Side-chain replacements in a nanobody against a Nitrospirota DUF190 protein

The target was a DUF190 domain-containing protein from Nitrospirota, or possibly one domain of it: MVYSLKRYFQFKNSAQAGAFLEIANIYGKGRVLGSVVIYEASLEFMVWRKLENLAKMVSECPVRDIDIYKMTSQAGFKAFRKVSQ

The starting binder was a nanobody (VHH): QVQLVETGGGLVQPGGSLRLSCAASGFTFQFWAMGWARQVPGKGLEWVSYIDFEGKTYYQSSVKGRFTISRDNAKSTVYLQMNSLKPEDTAVYYCARVPSFELSFDYDRKGIYWGQGTQVTVSS

The modelled site was mostly helical, with hydrophobic target residues such as I23, I26, L54 and M57 alongside the charged E22, K50 and D67. Numbering runs sequentially along each chain and follows no antibody scheme. All structures were computed, and each change in binding reflects how a prediction model scored the interface, with nothing measured. The starting nanobody, the first lead, could not be placed on the target with confidence.

The first variant, D52→N in CDR2, was predicted to bind about as well as the start. Neither the acid nor the amide gave a reliable pose, so there were no contacts to compare, and D52 stayed.

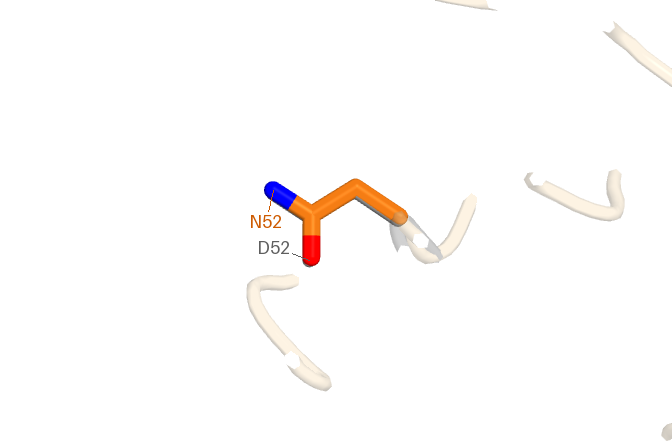
D52→N, with the old side chain gray and the new one orange; target residues, blue in close-ups, are too distant to be drawn here. Only one of the repeated predictions is pictured each time, with dashes for its possible hydrogen bonds; some don't hold up in repeat predictions, and the text doesn't count them.

S100→G in CDR3 was far superior by the score and became the current lead. The nanobody now took a defined pose, with G100 just grazing target Y27 and K50. Such light contact hardly explains the gain; removing the side chain may have made room or let the loop adopt a backbone shape unfavorable for serine.

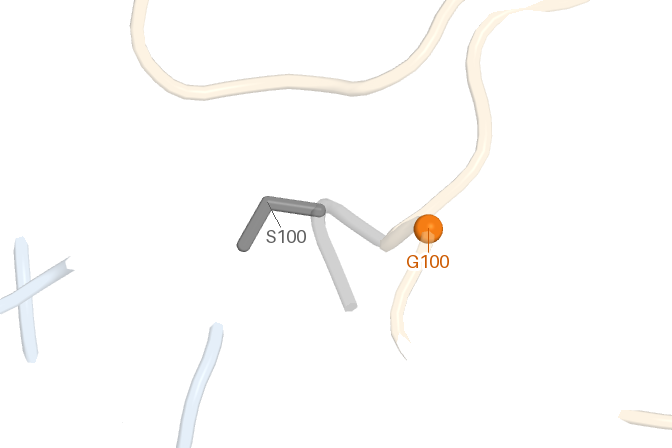
S100→G, with the old binder superposed on the new pose and no target residue near enough to draw.

F27→M + W32→Q + G100→A + L103→D was predicted to bind far worse and was dropped. In the current lead's CDR1, F27 made a backbone hydrogen bond to target D67 and lay against K70, while W32 covered target E22, I23 and I26. In CDR3, G100 and L103 made only glancing contacts. The variant had no dependable pose. Lost aromatic packing or a stiffer loop could each have been responsible.

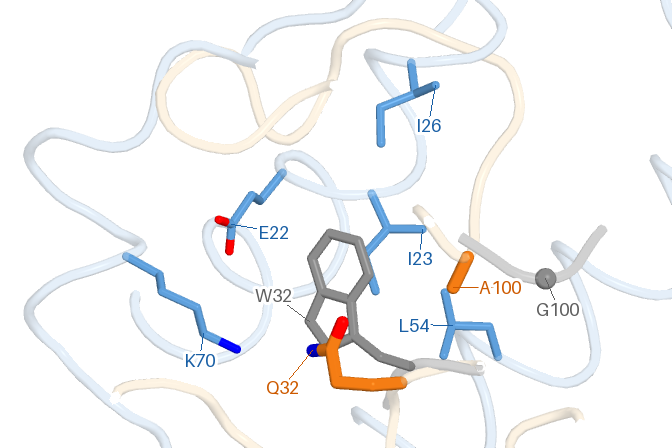
W32→Q and G100→A laid onto the earlier pose, with target E22, I23, I26, L54 and K70.

P99→L in CDR3 was inferior by the score, so proline stayed. Its ring had rested on target I26 and Y27, whereas leucine met only I26. The pose shifted, with binder W32 leaving target I26 and framework W47 reaching target F80, apparently a poor exchange.

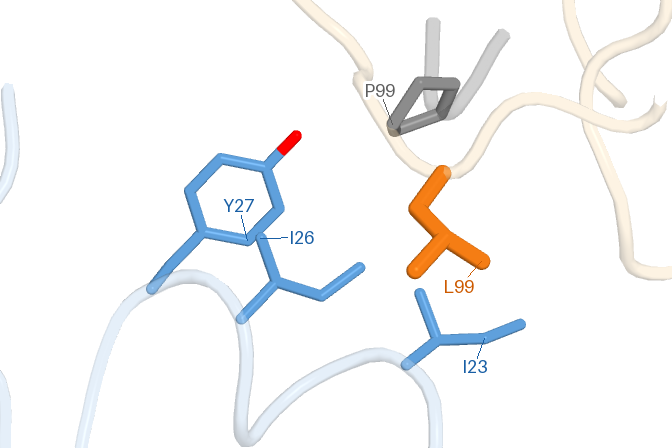
P99→L beside target I23, I26 and Y27.

Q30→K + P99→L + D108→S + I112→D was predicted to bind better, and all four replacements entered the current lead. In CDR1, position 30 moved from target M57 to C61. In CDR3, L99 again met only target I26, S108 came within reach of R81, and position 112 traded a light touch on F77 for one on M71. As the pose shifted, binder F53 gained target M57 and binder F101 lost target V47. Since leucine alone had hurt, its partners presumably offset or accommodated it, but none can be singled out.

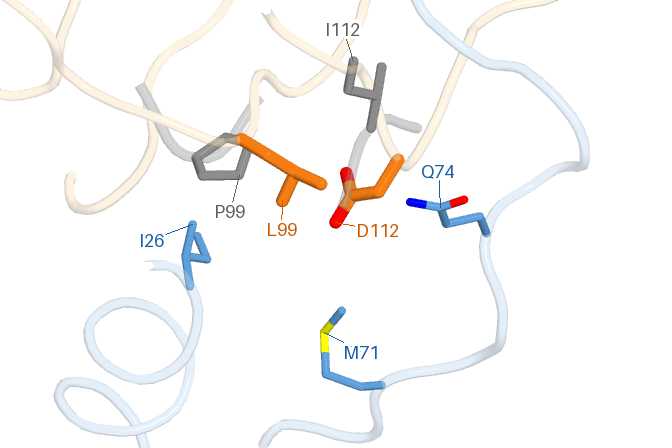
P99→L and I112→D with target I26, M71 and Q74.

D52→N, tried again on this background, was far inferior by the score and was rejected. D52 now formed a salt bridge with target K50, which asparagine scarcely contacted, and binder F31 also lost target I66. The two side chains are nearly the same size, so the charge probably mattered. The earlier test had offered no settled interface in which to show this.

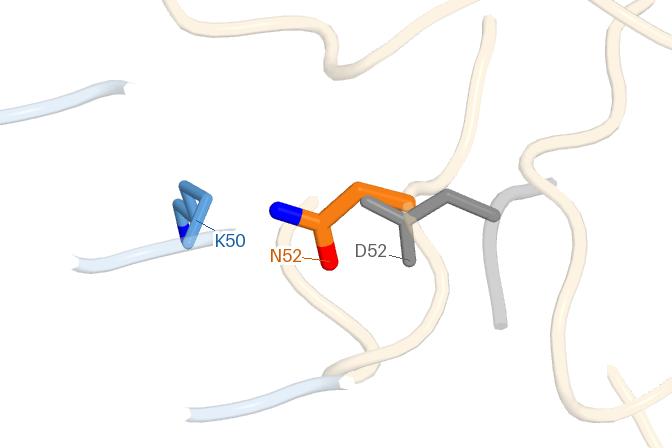
D52→N beside target K50.

The CDR3 variant L99→M + G100→L + S108→Q + K110→Y was predicted to bind far worse and was set aside. M99 kept target I26, both M99 and L100 made backbone hydrogen bonds to target Y27, and L100 also leaned on that tyrosine. Q108 settled on target F80, and position 110 moved from target R81 to A79. These seemingly richer contacts do not explain the loss, although giving up glycine may have strained the loop.

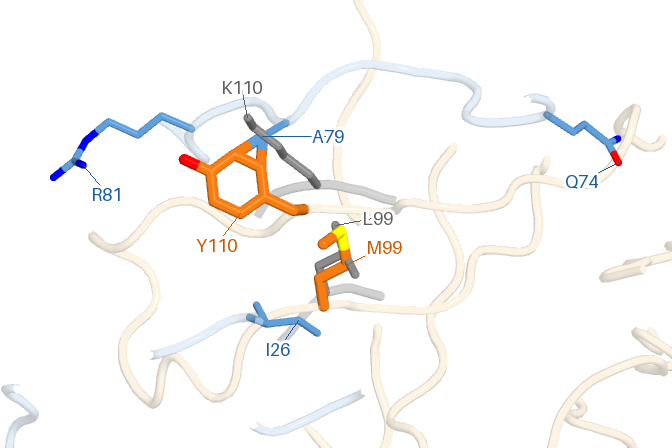
K110→Y and L99→M with target I26, Q74, A79 and R81.

With R97→Q + L99→N + L103→P, also in CDR3, predicted binding was far worse, and the current lead stood. R97 had skimmed target E22 and M71, L99 had lain on I26, and L103 on M46 and K50. No trustworthy pose remained. A polar amide facing isoleucine and a proline constraining the backbone were both plausible causes.

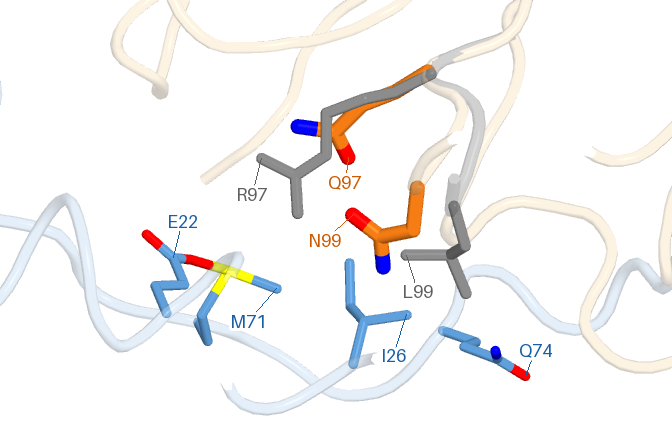
L99→N and R97→Q laid onto the earlier pose, with target E22, I26, M71 and Q74.

W32→K + R109→Y + K110→H + Y113→Q proved far inferior by the score and was discarded. W32 had covered target E22 and I23. In CDR3, R109 had brushed target Y27 and F80, K110 had rested on R81, and Y113 had hydrogen-bonded to T72. The variant could not be placed reliably. Lysine might pair with target E22 but lacks tryptophan's broad face, one possible cost among several.

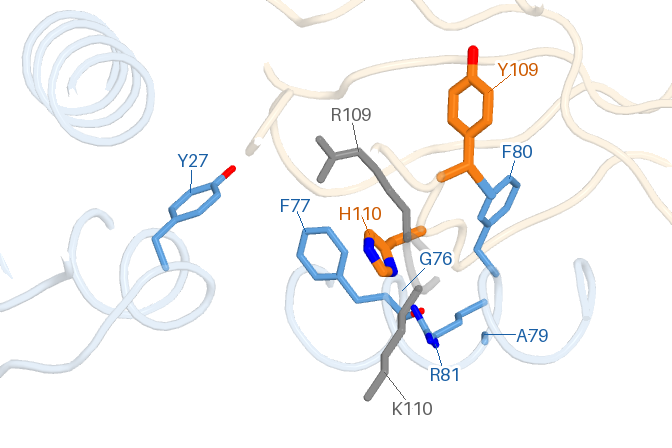
K110→H and R109→Y near target Y27, F77, A79, F80 and R81.

F31→I + R97→Y + S108→G was predicted to bind far worse and was not kept. F31 in CDR1 had nestled among target A19, M57, V58, C61 and I66, while R97 and S108 were peripheral. The pose became uncertain. A smaller, branched isoleucine might fill that hydrophobic pocket poorly, though it was never tested alone.

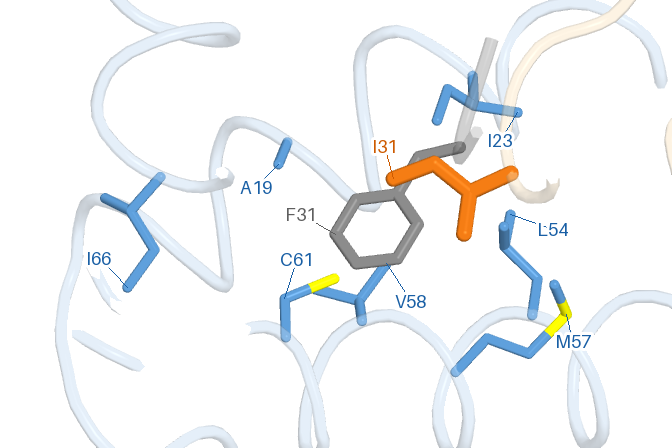
F31→I among target A19, I23, L54, M57, V58, C61 and I66.

By the score, D52→Q was far inferior, and aspartate was retained. The salt bridge to target K50 dwindled to a marginal contact, the pose shifted, and binder E54 lost its hydrogen bond and packing with target N53. A longer neutral amide evidently could not stand in for the charge either.

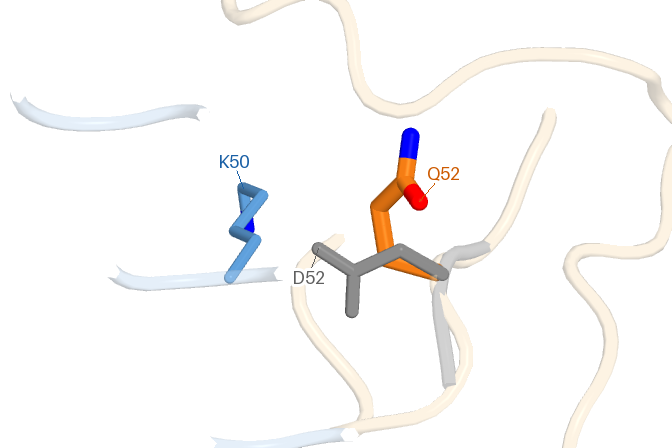
D52→Q beside target K50, with the old binder superposed on the new pose.

T28→F + D52→S + Y107→L was predicted to bind far worse, leaving the current lead unchanged. In CDR1, phenylalanine lay against target C61, D65, I66 and Y69 but gave up threonine's hydrogen bonds with D67. S52 lacked the salt bridge, and L107 in CDR3 had no steady partner. In the shifted pose, binder E54 gained packing on target K50, but F27 lost its bond to target D67 and F31 lost A19 and I66. Removing D52 could have sufficed, so the effect of F28 remained unclear.

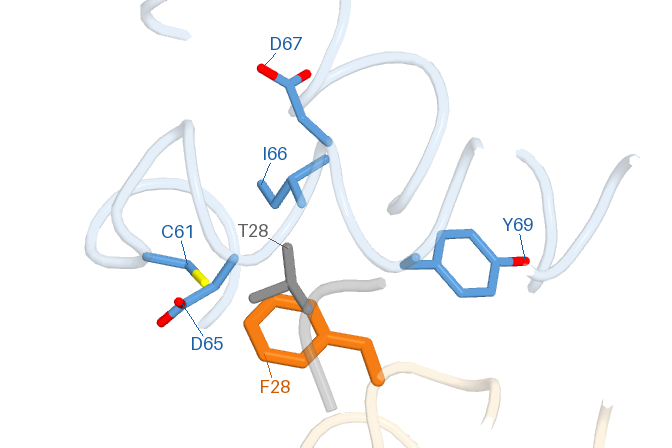
T28→F with target C61, D65, I66, D67 and Y69.

Y107→L alone left predicted binding essentially unchanged and was not adopted. Tyrosine had only grazed target F80 and R81, and leucine still grazed F80. The aromatic ring seemed dispensable, which pointed to the other two replacements in the preceding variant.

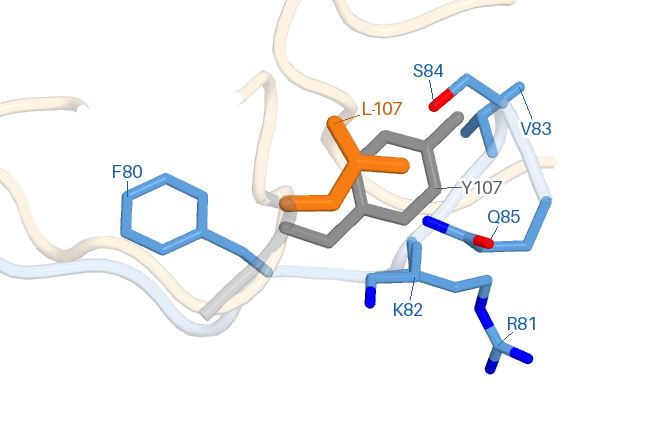
Y107→L beside target residues F80 through Q85.

D52→T + L99→P + K110→R + G111→D was predicted to bind far worse, and none of it was carried forward. In the current lead, D52 paired with target K50, L99 and K110 rested on target I26 and R81 respectively, and G111 just reached target F77. The variant had no reliable pose. Losing the acid at 52 was again a likely cause, though the CDR3 replacements may have contributed.

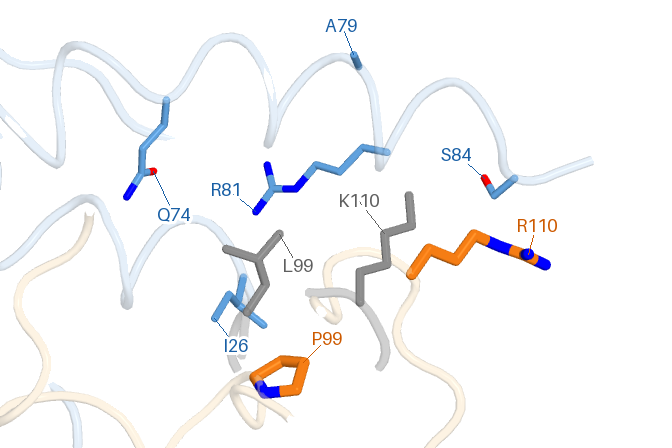
K110→R and L99→P with target I26, Q74, A79, R81 and S84.

R109→F was inferior by the score, and arginine stayed. Phenylalanine turned light contacts with target Y27 and F80 into firmer packing on F80, but the pose moved and binder L103 came off target M46. The new aromatic contact apparently did not repay the rearrangement or the lost charge.

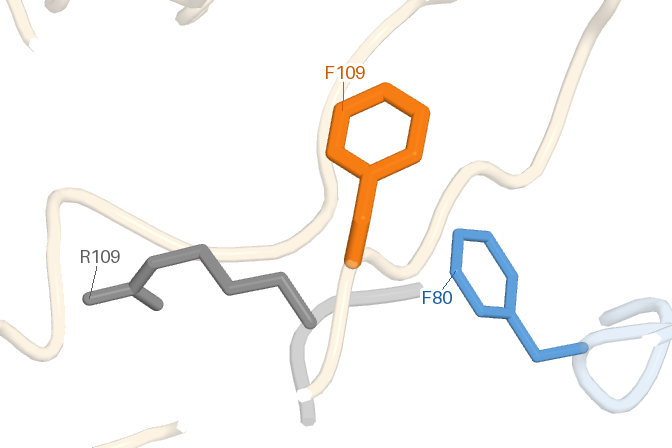
R109→F beside target F80, with the old binder superposed on the new pose.

Y58→K + Y107→S + S108→T was predicted to bind better and became the current lead. Position 58 in CDR2 had no steady target contact before or after, while 107 and 108 gave up their faint contacts around target F80 and R81. The pose shifted, and binder L103 again left target M46, so that contact seemed inessential. The contacts do not account for this gain.

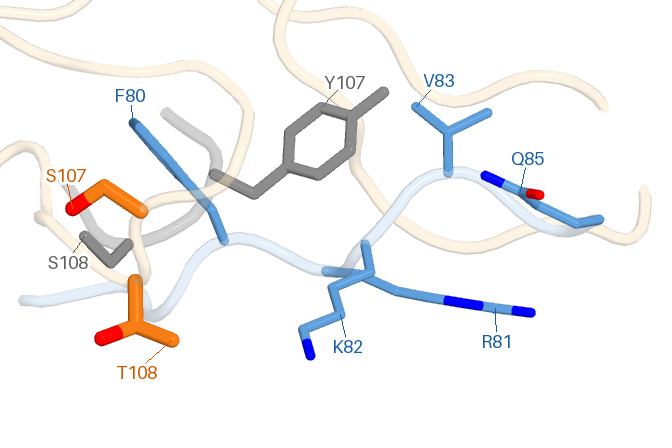
Y107→S and S108→T with target F80, R81, K82, V83 and Q85.

That variant was the best overall, with a confident modelled interface, and was predicted to bind far better than the start: QVQLVETGGGLVQPGGSLRLSCAASGFTFKFWAMGWARQVPGKGLEWVSYIDFEGKTKYQSSVKGRFTISRDNAKSTVYLQMNSLKPEDTAVYYCARVLGFELSFDSTRKGDYWGQGTQVTVSS

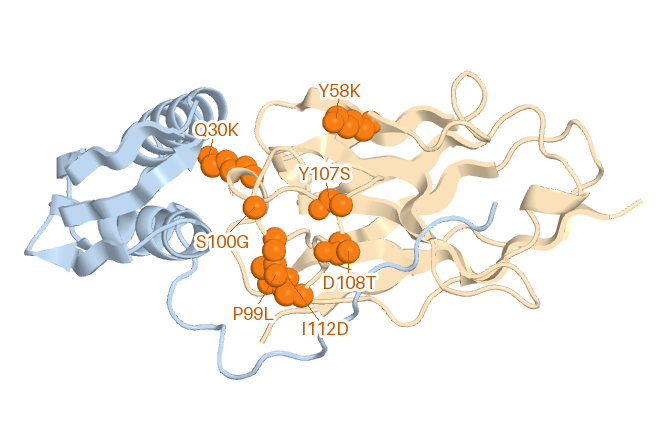
The whole final complex, with the target pale blue, the binder pale orange and the side chains that differ from the start as orange spheres.

For this target, the predictions favored aromatic side chains spread over the hydrophobic helical surface. Binder F31 sat among target A19, M57, V58, C61 and I66; W32 covered target E22 and I23; F53 lay on target K50, N53, L54 and M57; and F101 met target I23, Y27, K50, L51 and L54. Binder K30 and L99 added packing on target C61 and I26, although leucine was favored only in combination. Polar contacts completed the interface: the acids D52 and E54 both paired with target K50, while F27 and T28 hydrogen-bonded to target D67. Glycine at 100 was the only single replacement that improved predicted binding, perhaps through loop shape.

The predictions argued most clearly against a neutral side chain at 52 once the pose was established. Variants that enlarged G100 or removed the rings at 31 or 32 also fared badly, though always with other replacements alongside. Extra packing on target F80 was not rewarded, and the favored design carried small polar residues at 107 and 108, with no steady contact there.